Client: The target is an HNH endonuclease family protein from Listeria monocytogenes: IIADDVFLNNFSSFKTTNKLGLRYILKKINDSYSKEIAVLNDNNKIHLEHIMPIKADGWDIIKEEHEEYLWKIGNLTLLGSEYNKKSTNKIFNDKKDIYEYSEVQLTRKLLDYDEWNIDVIKERQVELAELAVNIWKV

The starting nanobody, numbered sequentially, is: QVQLVESGGGLVQPRGSLRLSCAASGFTFRPGVMSWYRQAPGKEREMVSTIYSRIELINYSDSVKGRFTISRDNAKNTVYLHMNSLKPEDTAVYYCNAKGRDDGPWGQGTQVTVSS

This is the structural model for those sequences.
């Protein structure tokens, strides 16, 4: 049994390219926002969304930081396949124009951010870690 | 430049109360996570309370739970620590932090002294 502060440290620095694992974690966090089950969430239609995208040419970020944070869970959300295609490599404010139509609560929470940068990703890592503690506690 | 300014410390008798304030400015984004830490002489800095505004969660250390209350004024980017039932062991320099973890940035701190 891992102590909560050890779990929080490991989770808050967590990054991986295991897409199935990432989808599972993000789905569980998304589901914790609602006491009602989101019937419209279909795993076959829901994709991982990189908020800071894989191709970040229009983003104010250096290569080393992009590589370090791209796959941090704090830079990821879930998005329906049609919206994911439209989002692509857009800058954050343009992505929000797409996110506002999403029914994924995890993604709708992104509308509360004014900008997206490394400091924001770091903060969201901590926030997601705290939510994970509550979800996986007995 | 990020700035965190703590205030409200002072000398107080046991069982007394104090209200600490932390004004935050200079961030490139609105912080969703604000914390209070404290450091007594010869001890490591320790978490006192953290508020996670975006996920509506508040954590307290066991040593202050039930006695201290954290709150936040989002419009002013100010976090408060309401300290009641103060004990001599609460004597420390109190710091606020905008990341919720022990890795800065840090303000100058405000001294709280509870007489014995």

Consultant: All structures and outcomes here are computed predictions, untested by experiment.

Client: What does V33I do? In the binder's CDR1, V33 rests against the target's E123 and E127, and its backbone hydrogen-bonds to E123.

Consultant: It is predicted to bind more tightly and becomes the best design so far. I33 keeps those contacts and also reaches the target's V126. Its extra carbon probably fills a little more space against that hydrophobic side chain.

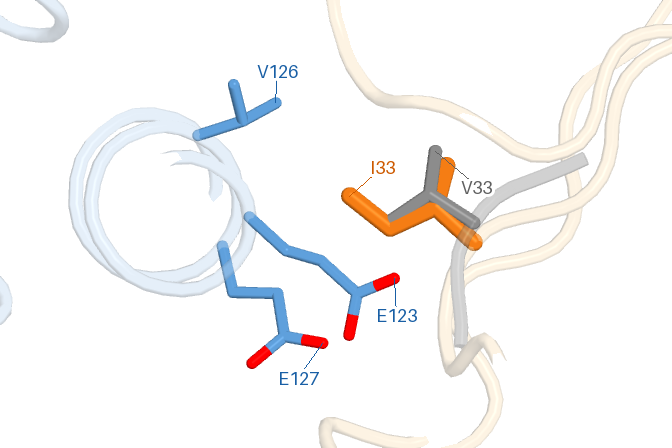
V33I beside target E123, V126 and E127, with the old side chain gray, the new one orange and target residues blue. In every panel, a dashed line is a polar contact in that particular model; the discussion ignores those that don't recur across predictions.

Client: And Y52W in CDR2? Y52 lies against the target's E130 and hydrogen-bonds to it.

Consultant: That gives a large predicted loss, with no reliable placement of the binder. Tryptophan is bulkier and lacks tyrosine's hydroxyl, so it may be unable to make the same bond.

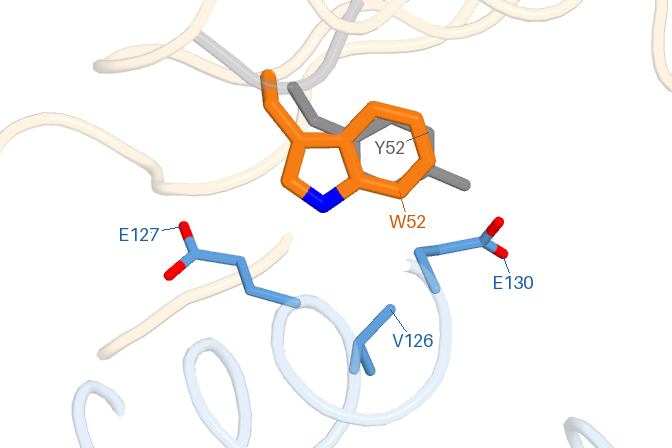
Y52W, overlaid on the earlier pose, with target V126, E127 and E130.

Client: What about F29L? This CDR1 phenylalanine touches the target's E115, D119, V120 and E123.

Consultant: The variant comes out behind in the prediction. Its position on the target is uncertain, so contacts offer no explanation. Simply keeping a hydrophobic side chain here appears insufficient.

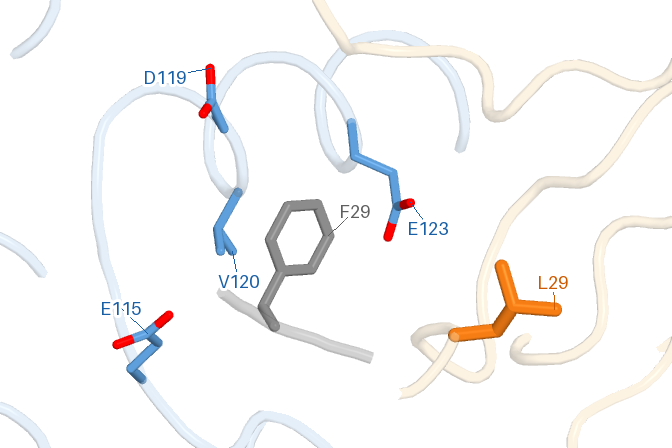
F29L, overlaid on the earlier pose, with target E115, D119, V120 and E123.

Client: I55 in CDR2 sits against the target's E127 and L131. How does I55M fare?

Consultant: It is expected to reduce affinity sharply, and no dependable pose emerges. Compact, branched isoleucine may fit beside L131 better than the longer, more flexible methionine.

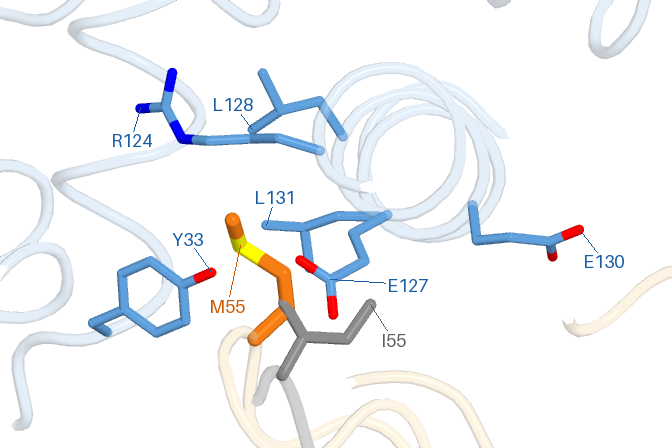
I55M with target Y33, R124, E127, L128, E130 and L131.

Client: Suppose I33V comes with R54G. I33 contacts the target's E123, V126 and E127. R54, in CDR2, forms salt bridges with D112 and E123, hydrogen-bonds to the D112 backbone, and leans on Y113 and E127.

Consultant: The pair is predicted to bind far more weakly, without a clear pose. Valine was already the less favored choice at 33, and glycine removes a positive side chain from an acidic patch. Both could contribute.

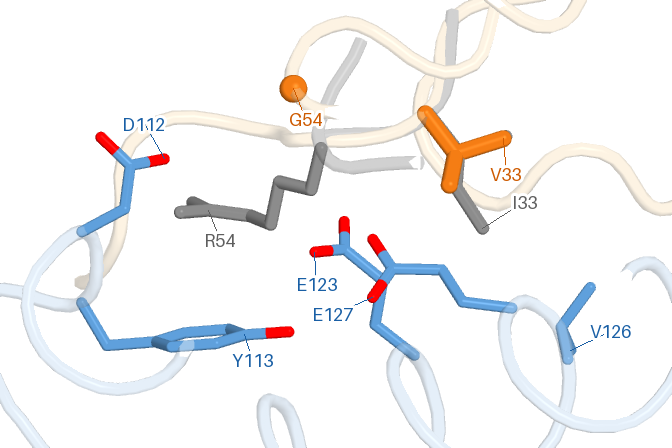
R54G and I33V, overlaid on the earlier pose, with target D112, Y113, E123, V126 and E127.

Client: Then G32D? In CDR1, G32 hydrogen-bonds to the target's E123 through its backbone.

Consultant: The predicted loss is large, and the binder has no settled position. Aspartate probably crowds a close backbone approach while bringing negative charge toward E123.

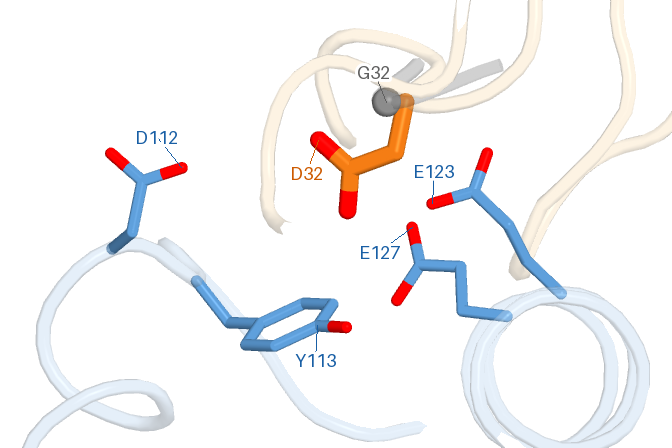
G32D, overlaid on the earlier pose, with target D112, Y113, E123 and E127.

Client: What happens with R54K, at the arginine that bridges the target's D112 and E123?

Consultant: It falls far behind in the prediction, with no trustworthy pose. Lysine keeps the charge, so charge alone seems inadequate. Arginine's broad, flat guanidinium group can engage several partners at once, which lysine's single amine does less readily.

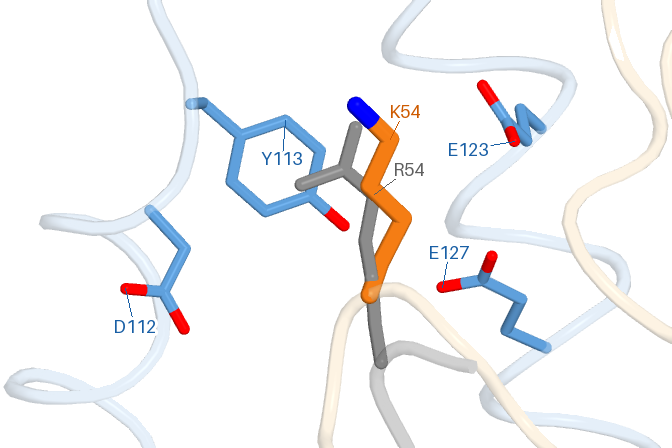
R54K with target D112, Y113, E123 and E127.

Client: And T28N? T28 in CDR1 only grazes the target's E115 and N117.

Consultant: Predicted binding is about the same, so the swap is not kept. N28 brushes the target's D114, while the binder loses F29's contact with E115 and R54's hydrogen bond to the D112 backbone. Those contacts may be dispensable.

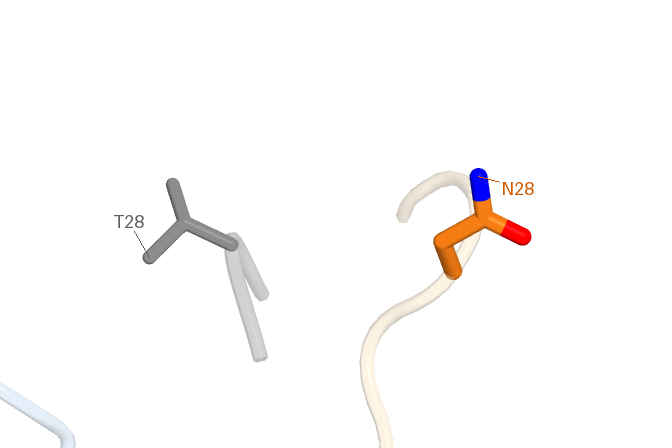
T28N, with the old binder overlaid on the new pose and no target residue near enough to draw.

Client: What if T28N, at that same edge, is paired with R54T, at the arginine spanning the target's D112, Y113, E123 and E127?

Consultant: Together they are expected to reduce affinity greatly, and the pose is unresolved. Since T28N alone was neutral, R54T is the likely cause. Threonine has neither the reach nor the charge for those salt bridges.

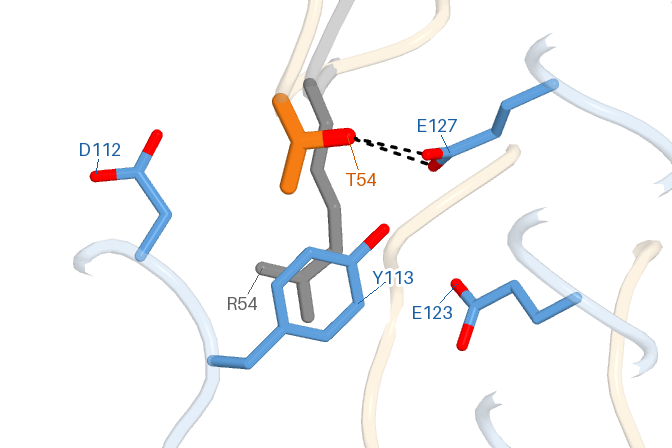
R54T with target D112, Y113, E123 and E127.

Client: How about F29K, replacing the ring that lies against the target's E115, D119, V120 and E123?

Consultant: This variant is predicted to bind much more weakly and cannot be placed with confidence. Acidic neighbors do not guarantee that lysine fits. Its long, charged side chain may sit poorly near V120.

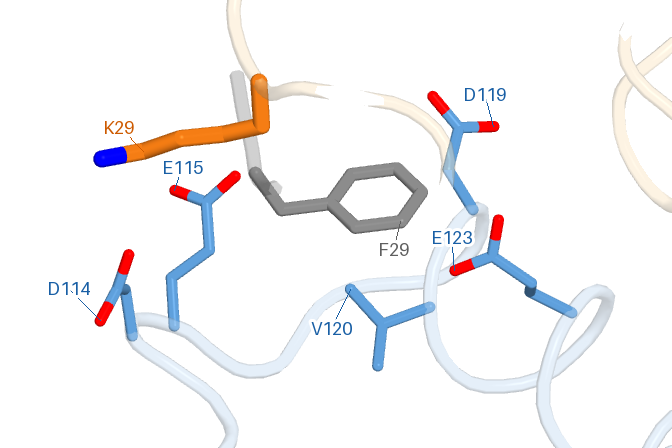
F29K with target D114, E115, D119, V120 and E123.

Client: And I33R, where isoleucine meets the target's V126 along with E123 and E127?

Consultant: A large predicted loss follows, with no convincing pose. Despite the nearby glutamates, this site seems to suit a compact hydrophobic group, and arginine is probably too long and polar.

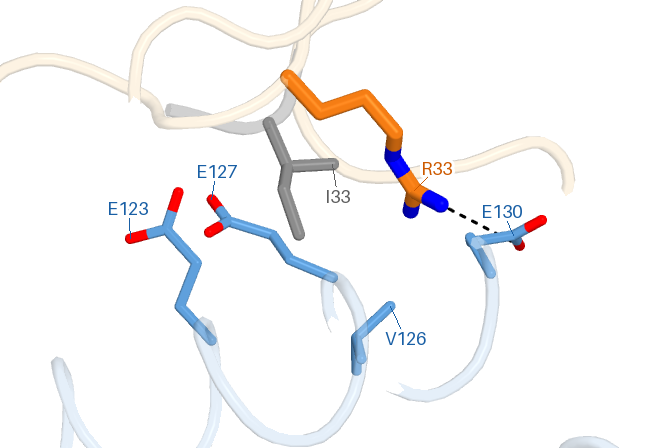
I33R with target E123, V126, E127 and E130.

Client: What does F29S do at the position touching the target's E115, D119, V120 and E123?

Consultant: It comes out ahead in the prediction and is now the best design so far. S29 retains only the E115 contact, but the binder's CDR3 engages. G100 makes a backbone-to-backbone hydrogen bond with the target's E123, R101 forms a salt bridge with E123, and D102 forms one with K122. A small residue may let the binder settle closer, which leucine and lysine would not allow.

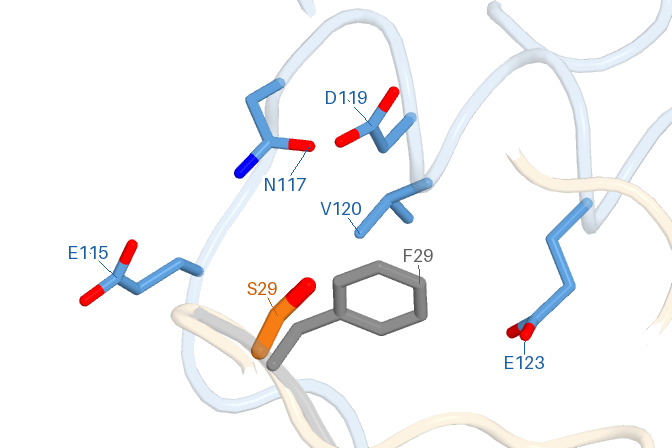
F29S with target E115, N117, D119, V120 and E123.

Client: With S29 in place, what about T28G? T28 still just skims the target's E115 and N117.

Consultant: The prediction is essentially unchanged, and T28 stays. G28 has only a faint contact with E115, suggesting the threonine contributes little in this design.

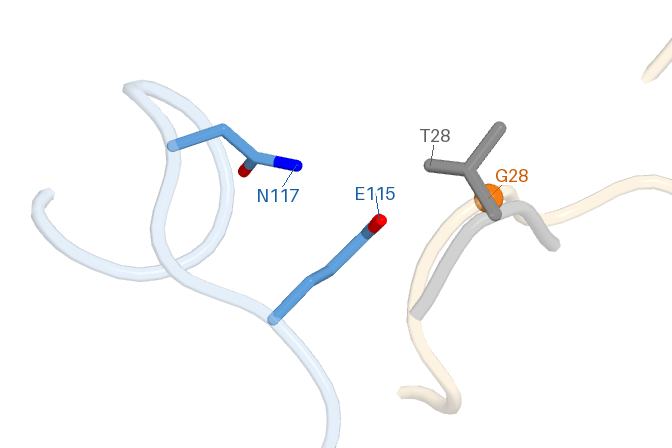
T28G with target E115 and N117.

Client: How do L57K and K99R do together? L57 in CDR2 rests on the target's E130, and K99 in CDR3 makes marginal contact with E123, V126 and E130.

Consultant: They are expected to enhance affinity, and both enter the best design so far. K57 forms a salt bridge with E130 and hydrogen-bonds to its backbone. R99 lies against D119 and E123, with a salt bridge to E123. The binder's R101 trades its bridge with E123 for one with D119, coming close to the target's like-charged K122. The hydrogen bonds from R54 to the D112 backbone and from G100 to E123 disappear. Better charge pairing plausibly outweighs these costs, though neither swap can be credited alone.

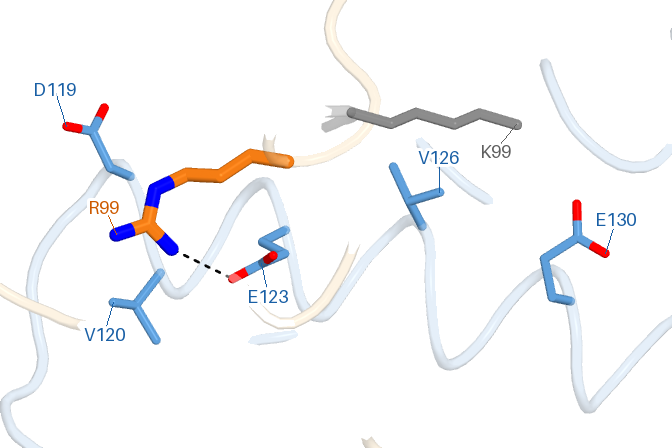
K99R with target D119, V120, E123, V126 and E130.

Client: What of I33A, at the side chain touching the target's E123, V126 and E127?

Consultant: Predicted affinity drops steeply, and the pose becomes uncertain. Alanine probably leaves a gap. With valine behind isoleucine and arginine far behind, the site appears to select for both size and hydrophobicity.

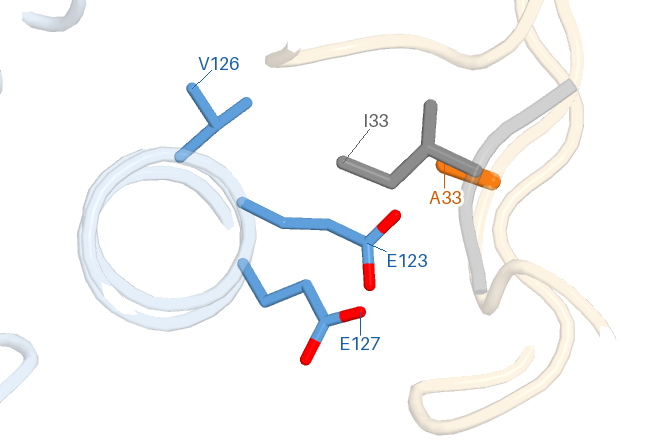
I33A with target E123, V126 and E127.

Client: And Y52R with N59R? Both CDR2 residues hydrogen-bond to the target's E130, and Y52 also rests against it.

Consultant: That variant comes out far behind in the prediction, lacking a credible pose. With the binder's K57 already at E130, added arginines might crowd and repel one another. Their separate effects are unknown.

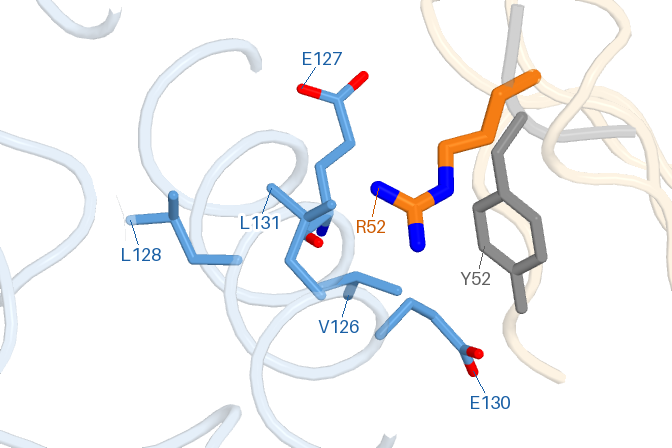
Y52R, overlaid on the earlier pose, with target V126, E127, L128, E130 and L131.

Client: How does R54K fare in this background? R54 now has salt bridges to the target's D112, E123 and E127, and lies against Y113 and E127.

Consultant: Again, it is predicted to bind far more weakly. K54 still touches Y113 and E127 and hydrogen-bonds to the D112 backbone, but the salt bridges vanish, as does K57's bond to the E130 backbone. This supports the idea that arginine's shape holds the acidic cluster.

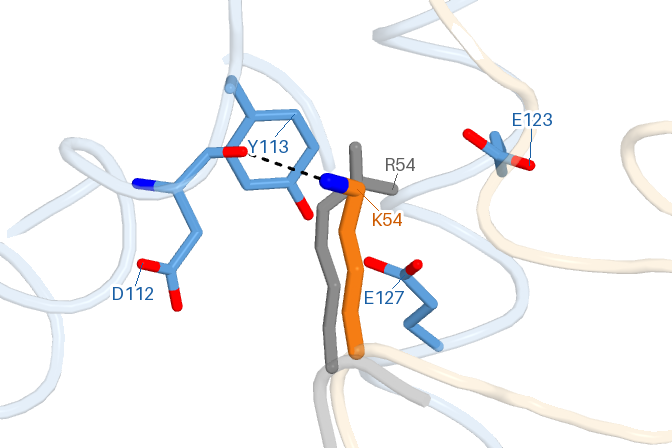
R54K with target D112, Y113, E123 and E127.

Client: And T28G in the present design, where T28 hydrogen-bonds to the target's E115?

Consultant: Here it brings a predicted gain and is kept. G28 only brushes D114 and E115, but the binder's S29 shifts from lying against E115 to touching Y113 and hydrogen-bonding to the backbones of D114 and E115. Glycine's flexibility may let CDR1 settle against this target loop. The same swap was neutral earlier, so its value seems to depend on the surrounding design.

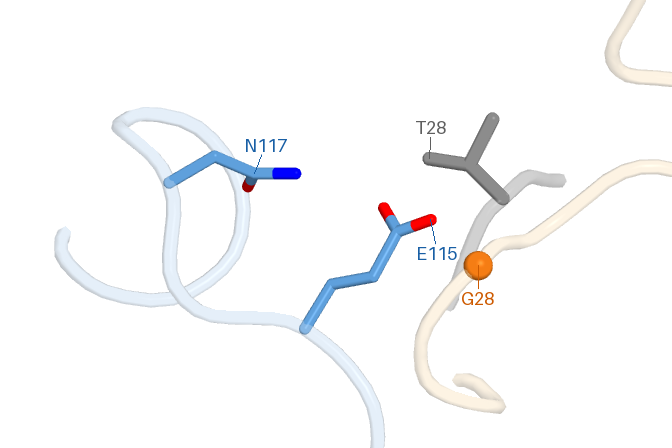
T28G with target E115 and N117.

Client: Which design is best overall?

Consultant: The one carrying T28G, F29S, V33I, L57K and K99R. It comes out far ahead of the start in the prediction, although confidence in its interface is only moderate.

Its sequence is: QVQLVESGGGLVQPRGSLRLSCAASGFGSRPGIMSWYRQAPGKEREMVSTIYSRIEKINYSDSVKGRFTISRDNAKNTVYLHMNSLKPEDTAVYYCNARGRDDGPWGQGTQVTVSS

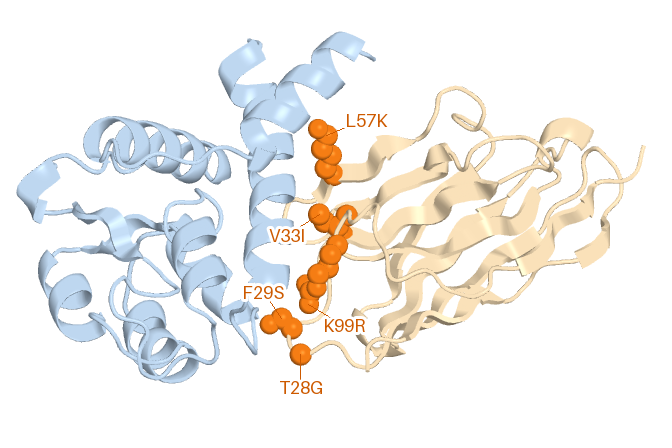
The final complex, with the target pale blue, the binder pale orange and side chains that differ from the start as orange spheres.

Client: So what does this target want from a binder?

Consultant: The predictions favor well-placed positive charge against its acidic surface. Binder position 54 calls for arginine, spanning the target's D112, E123 and E127. R30 pairs with D112, and R101 with D119. K57 and R99, favored as a pair, meet E130 and E123.

Between those charges, the predictions favor a close fit: isoleucine at binder position 33 against the target's V126, isoleucine at 55 against L131, and tyrosine at 52 bonding to E130. Small residues suit the rest of the CDR1 contact, with G32's backbone meeting E123, and S29, helped by G28, meeting the loop from Y113 to E115.

They argue against replacing R54, even with lysine, and against aspartate at 32, alanine at 33, tryptophan at 52, methionine at 55 or leucine at 29. Indiscriminate positive charge is also to be avoided: lysine at 29, arginine at 33 and paired arginines at 52 and 59 all bring large predicted losses.